The starting design, a nanobody, lay across a strand and two helices of a bacterial addiction module toxin of the RelE/StbE family. All structures and binding effects described here were computed, and none was measured.

Target: MTAYKFVTTTTFDKEFKKLDKNVQKIIAKYIKSNLINSTNPFLKGKALTANLKGIWRYRIMNYRLLVEIKEEKFIIKALSIGHRREIYNLK

Starting binder: EVQLVESGGGLVQAGGSLRLSCAASGFTGKIGPATWYRQAPGKEREWVAAINSLDITKYADSVKGRFTISRDNSKNTVYLQMNSLKPEDTAVYYCNVVIVDPYDEPHEYWGQGTQVTVSS

Folding the sequences together gives this model.
């Protein structure tokens, strides 16, 4: 059974470290439960428009996690994390 | 050329402990997610422990509480501390890492494996 690997970026790391410690724990728990070694990362995510090929969004309470899912490599690449009011979404 | 060298396997009696190491070299950038897999004779390969660059860890149910994954970024090395070993832990253990470089796409690499044998 092929499982997806969760890879972070420099941008995501900086944004994550700025969050309150309690928020970091909530987001880390979500990532652990749903994304690390996931066999179906699409289940709880929402694909953005077709113009952003492979770009998905997860909702974690009032926060949004933006990722690229590279299906051919079984990699989830975390692009950005932020409060829903502070993160730009595609309309 | 990226190289992963696993070590620390061997023969141990049930209840014993082993520490596996996976040393990565030959790259620029950093180790991203690292995962230990194992494969017993006649069985499919399965993951047992994972850690990412934020030190978020995940364990298979069969090893929770007994195995601990960790990493030392200064040595580009990932570890698996295996305690309270059982005969059913007997397998070849493989290190898997994704190397992250600001100028390249992430790329997955495998080690050659190290044998762990747990006798009753």
């Amino acid at each position: 059974m092929t499982a997806y690997k969760f890879v972070t970026t420099t941008t995501f790391d900086k944004e994550f470290k700025k969050l309150d410690k309690n928020v970091q724990k909530i987001i880390a728990k979500y990532i652990k439960s749903n994304l690390i070694n996931s066999t179906n990362p699409f289940l709880k995510g929402k694909a953005l428009t077709a113009n952003l090929k492979g770009i998905w969004r997860y909702r974690i309470m009032n926060y949004r996690l933006l990722v690229e899912i590279k299906e051919e490599k079984f990699i989830i690449k975390a692009l950005s994390i932020g409060h829903r009011r502070e993160i730009y979404n595609l309309k | 050329e990226v190289q992963l060298v696993e070590s620390g396997g061997g023969l141990v009696q049930a209840g014993g402990s082993l520490r596996l190491s996976c040393a990565a070299s030959g790259f620029t950038g950093k180790i991203g997610p690292a995962t230990w897999y194992r494969q017993a004779p006649g069985k499919e390969r399965e993951w047992v422990a994972a850690i990412n660059s934020l030190d978020i860890t995940k364990y298979a149910d069969s090893v929770k509480g007994r195995f601990t994954i960790s990493r030392d970024n200064s040595k580009n090395t990932v570890y698996l501390q295996m305690n309270s070993l059982k005969p059913e832990d007997t397998a070849v253990y493989y290190c898997n890492v994704v190397i992250v470089d600001p100028y390249d796409e992430p790329h997955e690499y495998w080690g050659q494996g190290t044998q762990v044998t747990v006798s009753s």

With each chain numbered sequentially, the binder's Pro33, Val98 and Val100 covered target Val7 on the strand, while Tyr37, Asn96 and Glu108 made polar contacts with target Lys5. CDR2 residues Leu54 and Ile56 rested against the helices. This design was the first baseline, the best so far against which changes were judged.

The Asn96 to Lys variant was dropped, being predicted to bind the target far worse. Asn96, in CDR3, had hydrogen-bonded to target Lys5. The variant could not be placed reliably, plausibly because a hydrogen-bond partner had become a repelling positive charge.

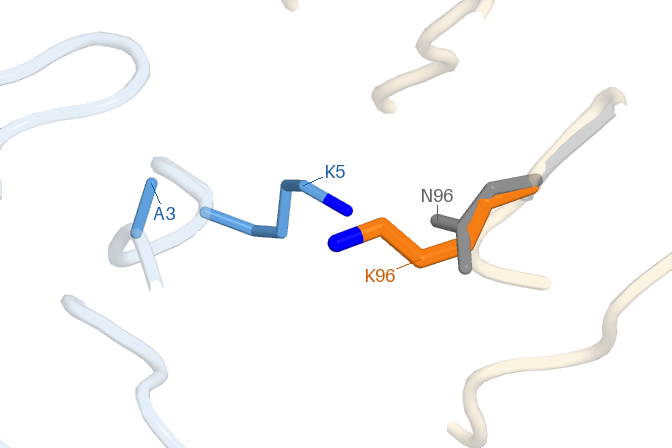
Asn96 to Lys, overlaid near target Ala3 and Lys5, with the old side chain gray, the new one orange and target residues blue. Dashes in these pictures mark polar contacts in a single prediction; the text counts only contacts that most of the models share.

With Ile56 to Gln, predicted affinity was far lower than the baseline's. Ile56 had nestled among target Ala28, Ile31, Lys32 and Ile36. No dependable pose emerged with glutamine, whose amide probably suited this largely hydrocarbon patch poorly.

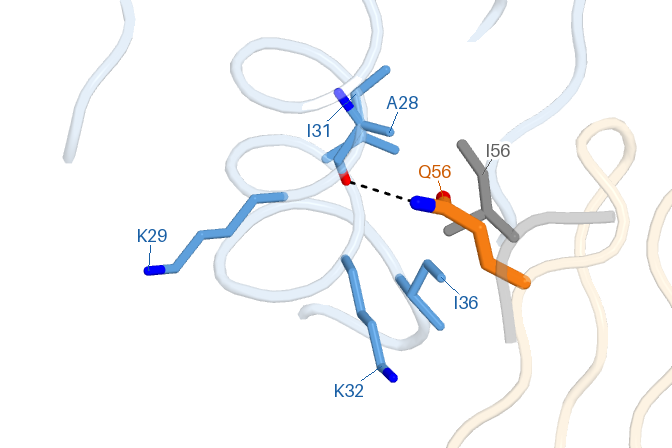
Ile56 to Gln beside target Ala28, Ile31, Lys32 and Ile36.

Leu54 to Glu with Thr57 to Ile made the binder far inferior in modelled binding. Leu54 had lain against target Thr8, Phe12 and Phe16, whereas Thr57 only grazed Lys32. The pose became uncertain. A charge beside two aromatic rings was the likelier cause, though the changes were not separated.

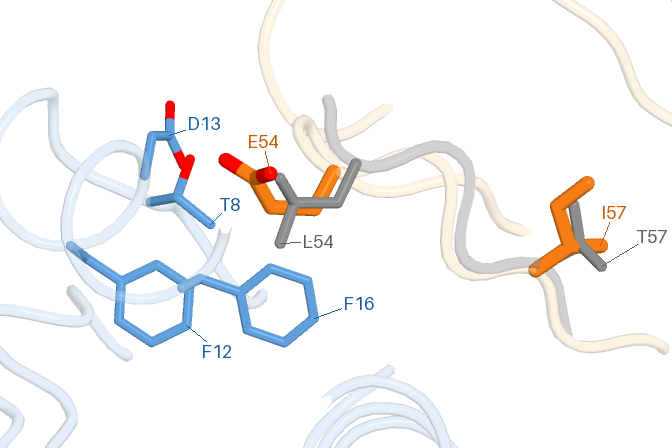
Leu54 to Glu and Thr57 to Ile, overlaid near target Thr8, Phe12 and Phe16.

The Leu54 to Thr variant was predicted to be a far weaker binder than the baseline. It too lacked a trustworthy pose, suggesting that a short, polar side chain could not replace leucine's cover of the target phenylalanines.

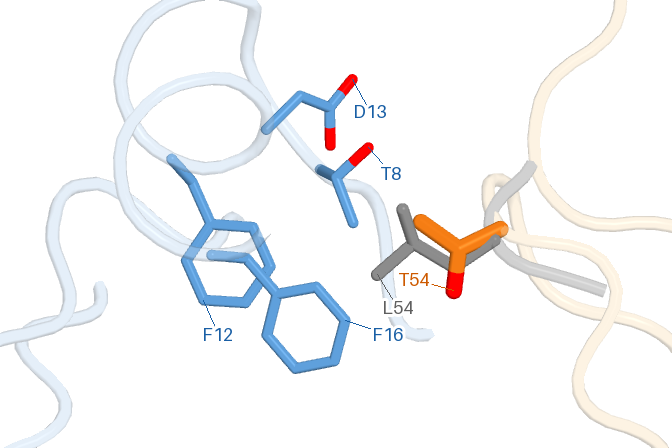
Leu54 to Thr, overlaid near target Phe12 and Phe16.

Ser53 to Leu was discarded, with far worse predicted binding. This CDR2 serine had hydrogen-bonded to target Thr8. Leucine removed the hydroxyl and added bulk, either of which might explain why no reliable complex was found.

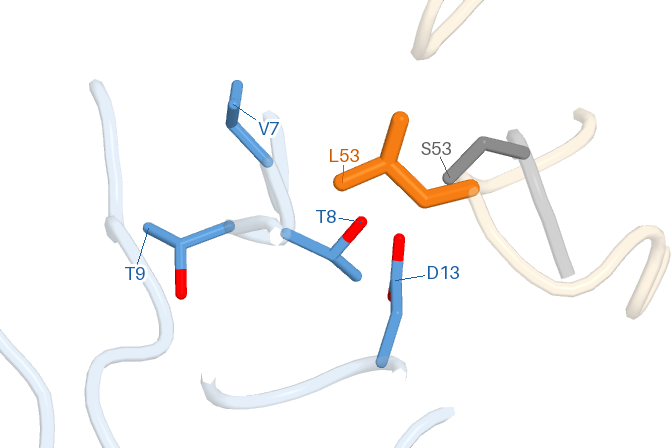
Ser53 to Leu, overlaid near target Val7 and Thr8.

For Val100 to Thr, computed affinity was far higher, and the variant became the baseline. Valine had pressed against target Val7, while the similarly shaped but more polar threonine only brushed Val7 and Thr8. The gains appeared elsewhere: binder Asp104 met target Thr9 and hydrogen-bonded to Thr10, and the backbone of binder Thr57 bonded to target Lys32. The benefit therefore seemed indirect, perhaps a resettling of CDR3.

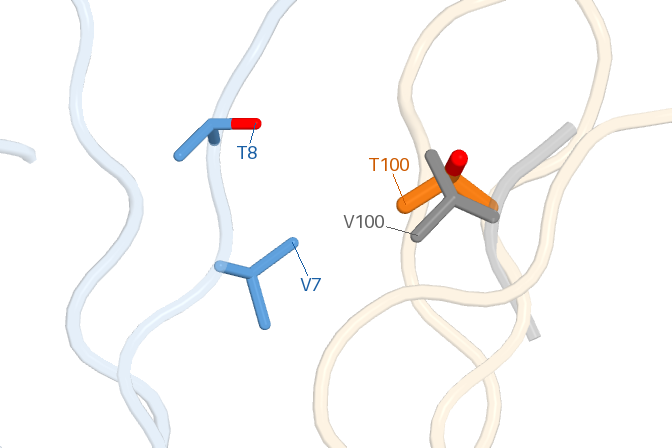
Val100 to Thr beside target Val7 and Thr8.

Leu54 to Phe with Asn96 to Asp left the binder inferior to this baseline in predicted binding. Phe54 kept target Phe12 and Phe16 and exchanged Thr8 for Ile31, and Asp96 formed a salt bridge with Lys5. However, binder Ser53 and Thr57 lost their hydrogen bonds, and Ile56 lost target Ile31. Attractive new contacts apparently failed to repay the disturbance to CDR2.

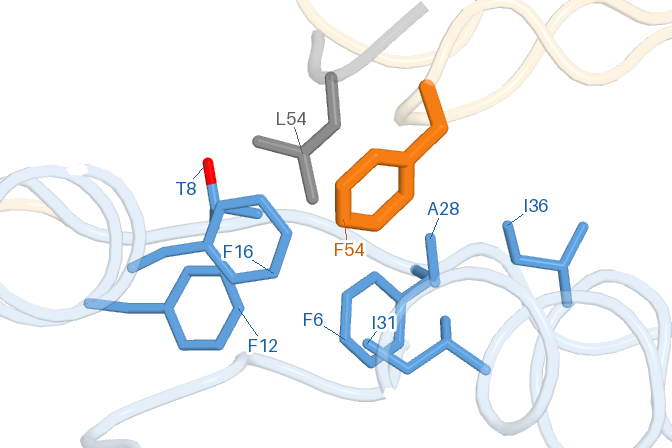
Leu54 to Phe among target Phe12, Phe16 and Ile31.

The Leu54 to Trp variant was a weaker binder in the prediction. Tryptophan touched the same target residues as leucine, Thr8, Phe12 and Phe16, while binder Ser53 lost its bond to Thr8 and Ile56 parted from Ile31. Seated this way, the larger ring seemed to displace its neighbors without finding new partners.

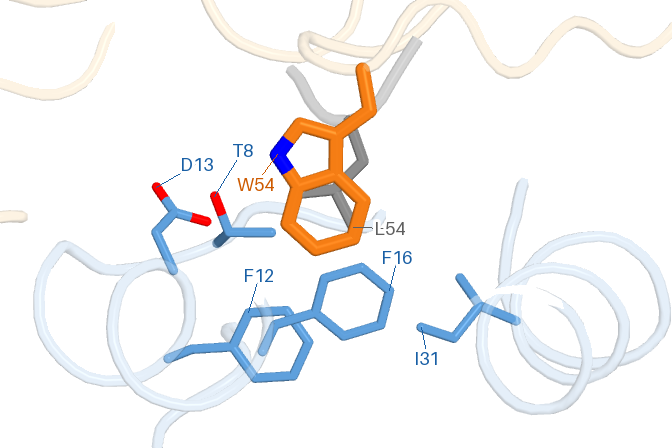
Leu54 to Trp beside target Thr8, Phe12 and Phe16.

Pro33 to Ser with Asn52 to Met was kept as the baseline, being predicted to bind better. In CDR1, serine made lighter contact than proline with target Phe6 and Val7. In CDR2, methionine lay against target Lys5, Phe6 and Ile36, where asparagine had scarcely reached the latter two. Binder Val98 also gained target Ile75, and Thr100 closed onto Val7. The added nonpolar contact may have helped, but both changes arrived together.

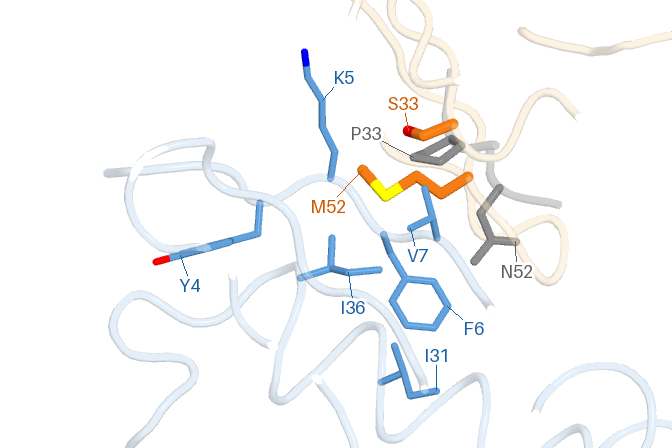
Asn52 to Met and Pro33 to Ser beside target Lys5, Phe6, Val7 and Ile36.

For Met52 to Asn with Leu54 to Trp, predicted affinity was higher again, and both changes were carried forward. Position 52 gave up its close contacts. Leu54 had faced target Phe6, Thr8, Phe12, Phe16 and Ala28, but Trp54 lay along Asp13, Phe16 and Lys17 and hydrogen-bonded to Asp13, as an indole NH can. This design differed from the earlier tryptophan variant only by Ser33, so replacing proline apparently let the ring find a better seat.

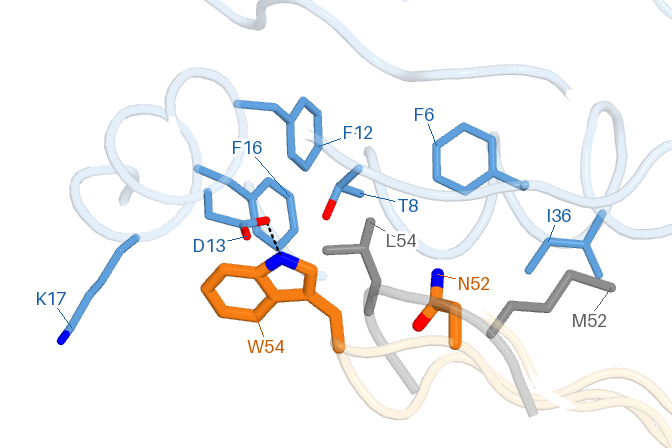
Leu54 to Trp and Met52 to Asn near target Asp13, Phe16, Lys17 and Ile36.

Ala50 to Gly with Thr100 to Phe made the binder far inferior in computed binding. Ala50 had only skimmed target Ile36 and Asn37, and Thr100 had rested on Val7. The pose was unresolved. The ring may have crowded the strand, or glycine may have loosened the base of CDR2.

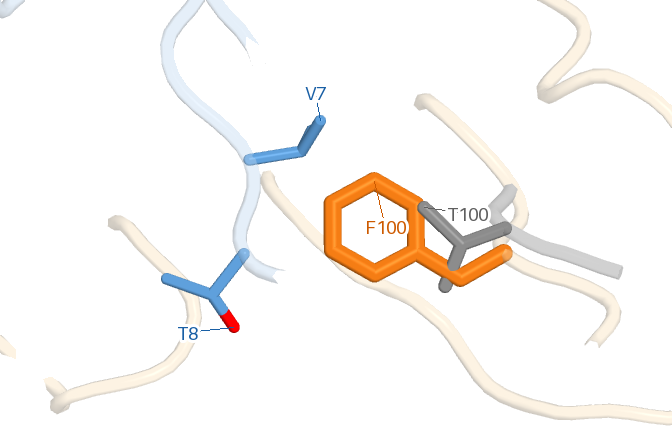
Thr100 to Phe, overlaid near target Val7 and Thr8.

The Trp54 to Leu variant was predicted to be a far weaker binder than the baseline. Leucine lost all of tryptophan's partners and merely grazed target Glu72. Binder Asn96 also lost its bond to Lys5, and Thr100 left Val7. With Ser33 and Asn52 present, tryptophan appeared to anchor the whole arrangement.

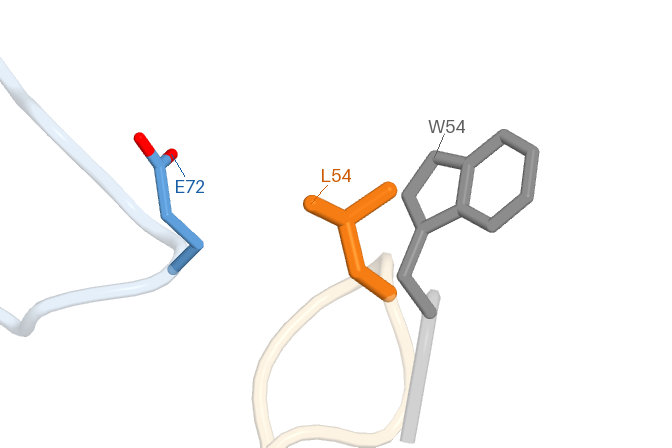
Trp54 to Leu with target Glu72, the old binder laid onto the new pose.

Lys30 to Arg with Val98 to Pro was set aside, predicted to bind far worse. In CDR1, the salt bridge from Lys30 to target Asp13 gave way to an arginine hydrogen bond with the Thr8 backbone. Pro98 kept target Lys5 and Val7 but lost Ile75. The binder shifted, pulling Tyr37 off Lys5 and Thr100 off Val7. Either the lost charge pair or proline's backbone constraint could have been responsible.

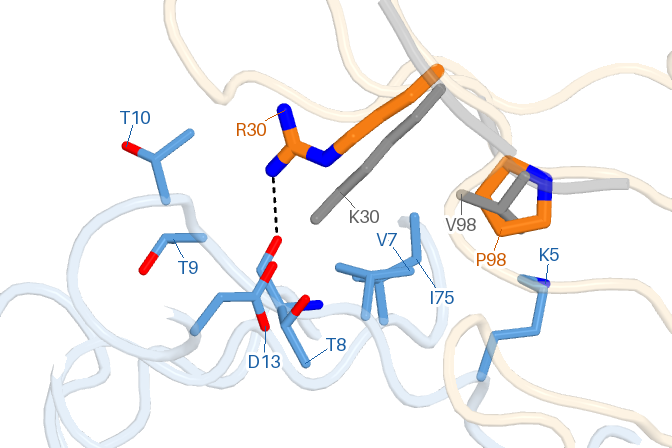
Val98 to Pro and Lys30 to Arg near target Val7, Thr8, Asp13 and Ile75.

With Trp54 to Leu and Lys58 to Asp, modelled affinity was far lower. Leucine touched target Phe12, Asp13 and Phe16, but missed Lys17 and the bond to Asp13. Lys58, in CDR2, had hydrogen-bonded to the backbone of target Lys32 and Ile36, whereas aspartate, unable to donate such bonds, simply lay against Lys32. The restored bond between binder Ser53 and target Thr8 evidently did not compensate.

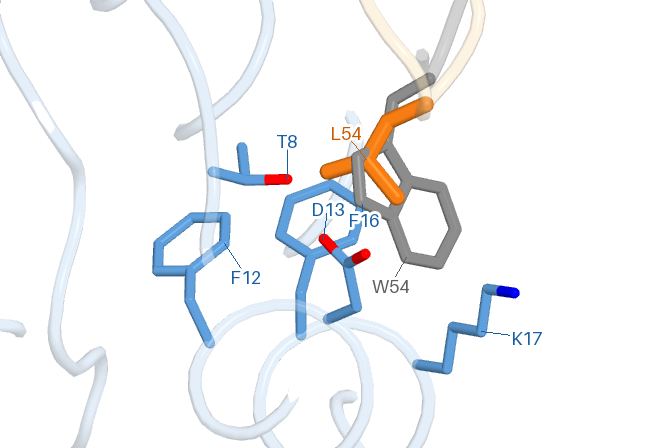
Trp54 to Leu beside target Phe12, Asp13, Phe16 and Lys17.

Lys58 to Arg with Glu105 to Pro rendered the binder far inferior in predicted binding, and left it without a credible pose. Proline could not maintain the salt bridges from CDR3's Glu105 to target Lys70 and Lys77. Arginine kept its charge but may have fitted the target backbone less well than lysine. Their separate effects remained unknown.

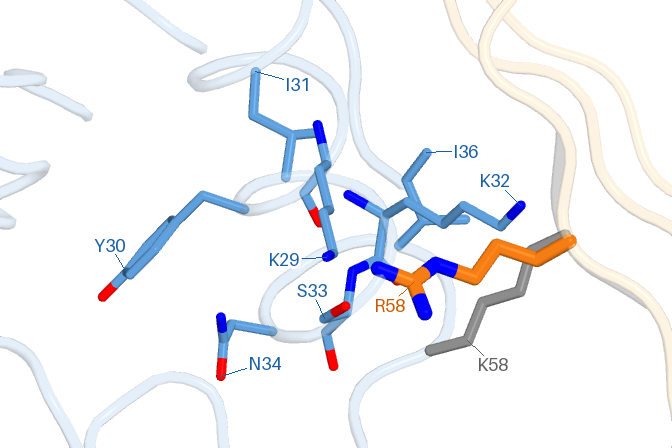
Lys58 to Arg, overlaid near target Lys32 and Ile36.

The variant combining Asn52 to Gly and Trp54 to Thr was expected to be a far weaker binder. Its placement was unreliable. Asn52 had made little contact, so losing tryptophan's hold on the target helix was the more obvious explanation, although glycine may also have slackened CDR2.

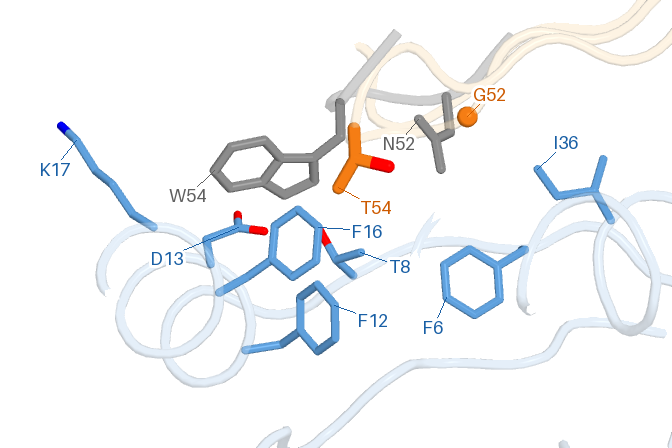
Trp54 to Thr and Asn52 to Gly, overlaid near target Asp13, Phe16 and Ile36.

Trp54 to Asn was not retained, its predicted binding being far worse. No convincing complex was obtained. Asparagine can donate a hydrogen bond, but it presumably lacked the reach and broad surface that tryptophan had offered target Asp13, Phe16 and Lys17.

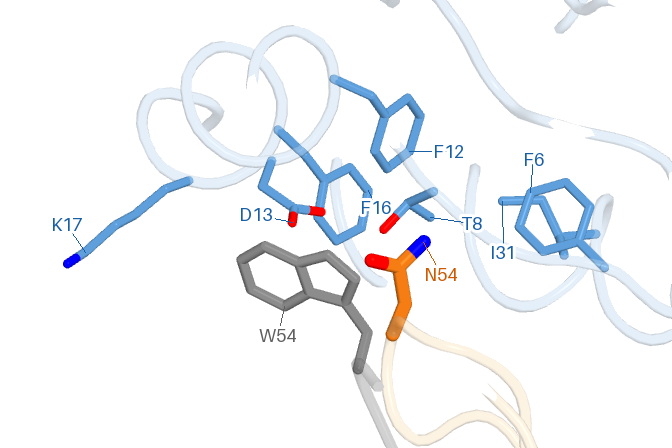
Trp54 to Asn, overlaid near target Asp13, Phe16 and Lys17.

For Ser33 to Ile, computed affinity was far below the baseline's. Serine had lightly touched target Lys5, Phe6 and Val7, and isoleucine yielded no settled pose. Since proline had also served less well alongside Trp54, this close approach to the strand probably left little spare room.

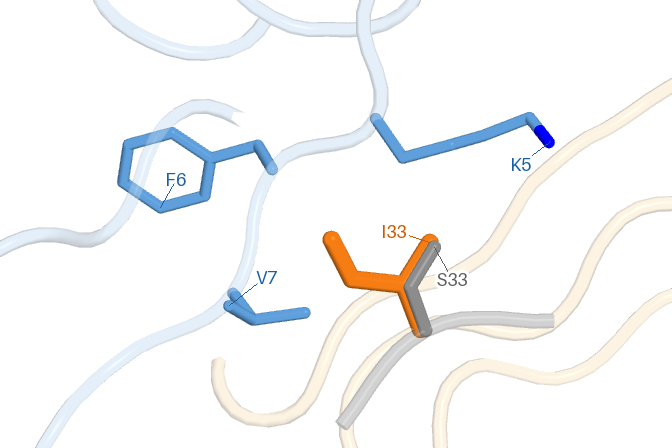
Ser33 to Ile, overlaid near target Lys5, Phe6 and Val7.

Trp54 to Ile with Ile56 to Trp made the binder inferior in the prediction. Trp56 kept target Ala28, Lys32 and Ile36 and added Phe6, Phe16 and Ile31. Yet Ile54 only brushed Thr8 and Asp13, and binder Asn96 lost its bond to Lys5. Wider contact at position 56 seemingly did not offset these losses.

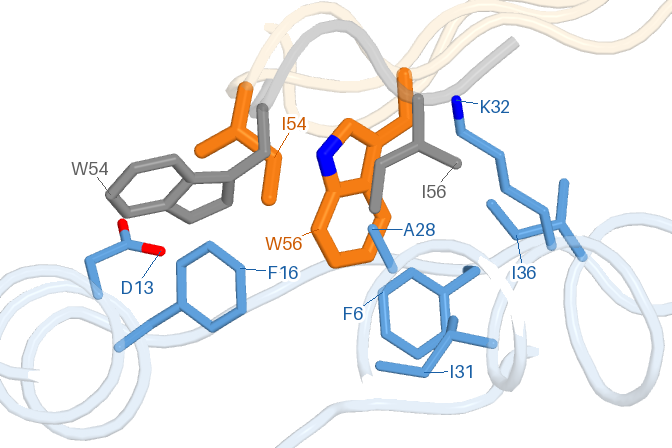
Ile56 to Trp and Trp54 to Ile near target Phe6, Asp13, Phe16 and Ile31.

The best design overall carried Pro33 to Ser, Leu54 to Trp and Val100 to Thr. It was predicted to bind far better than the start, with a confidently modelled interface.

Final binder: EVQLVESGGGLVQAGGSLRLSCAASGFTGKIGSATWYRQAPGKEREWVAAINSWDITKYADSVKGRFTISRDNSKNTVYLQMNSLKPEDTAVYYCNVVITDPYDEPHEYWGQGTQVTVSS

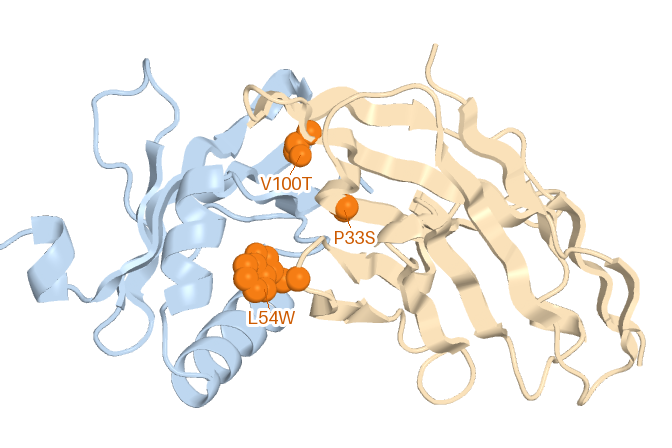
The final complex, with the target pale blue, the binder pale orange and side chains differing from the start as orange spheres.

The predictions favored a binder that held both the target's helices and its strand. On the helices, they favored tryptophan at binder position 54 against Asp13, Phe16 and Lys17, provided the small Ser33 accompanied it, and a hydrophobic residue at 56 against Ala28, Lys32 and Ile36. Binder Lys30 paired with Asp13, and Lys58 bonded to the target backbone. Along the strand, the preferred design placed compact Val98 and Thr100 over target Val7 and surrounded Lys5 with polar or acidic partners: Tyr37, Asn96 and Glu108. Binder Asp104 engaged target Thr10, and Glu105 met Lys70 and Lys77.

The predictions disfavored positive charge at binder position 96, short polar residues at 54, glutamine at 56, and bulky aliphatic residues at 33 or 53. Prolines at 98 or 105, glycines at 50 or 52 and phenylalanine at 100 also warranted caution, though each was tested only alongside another change.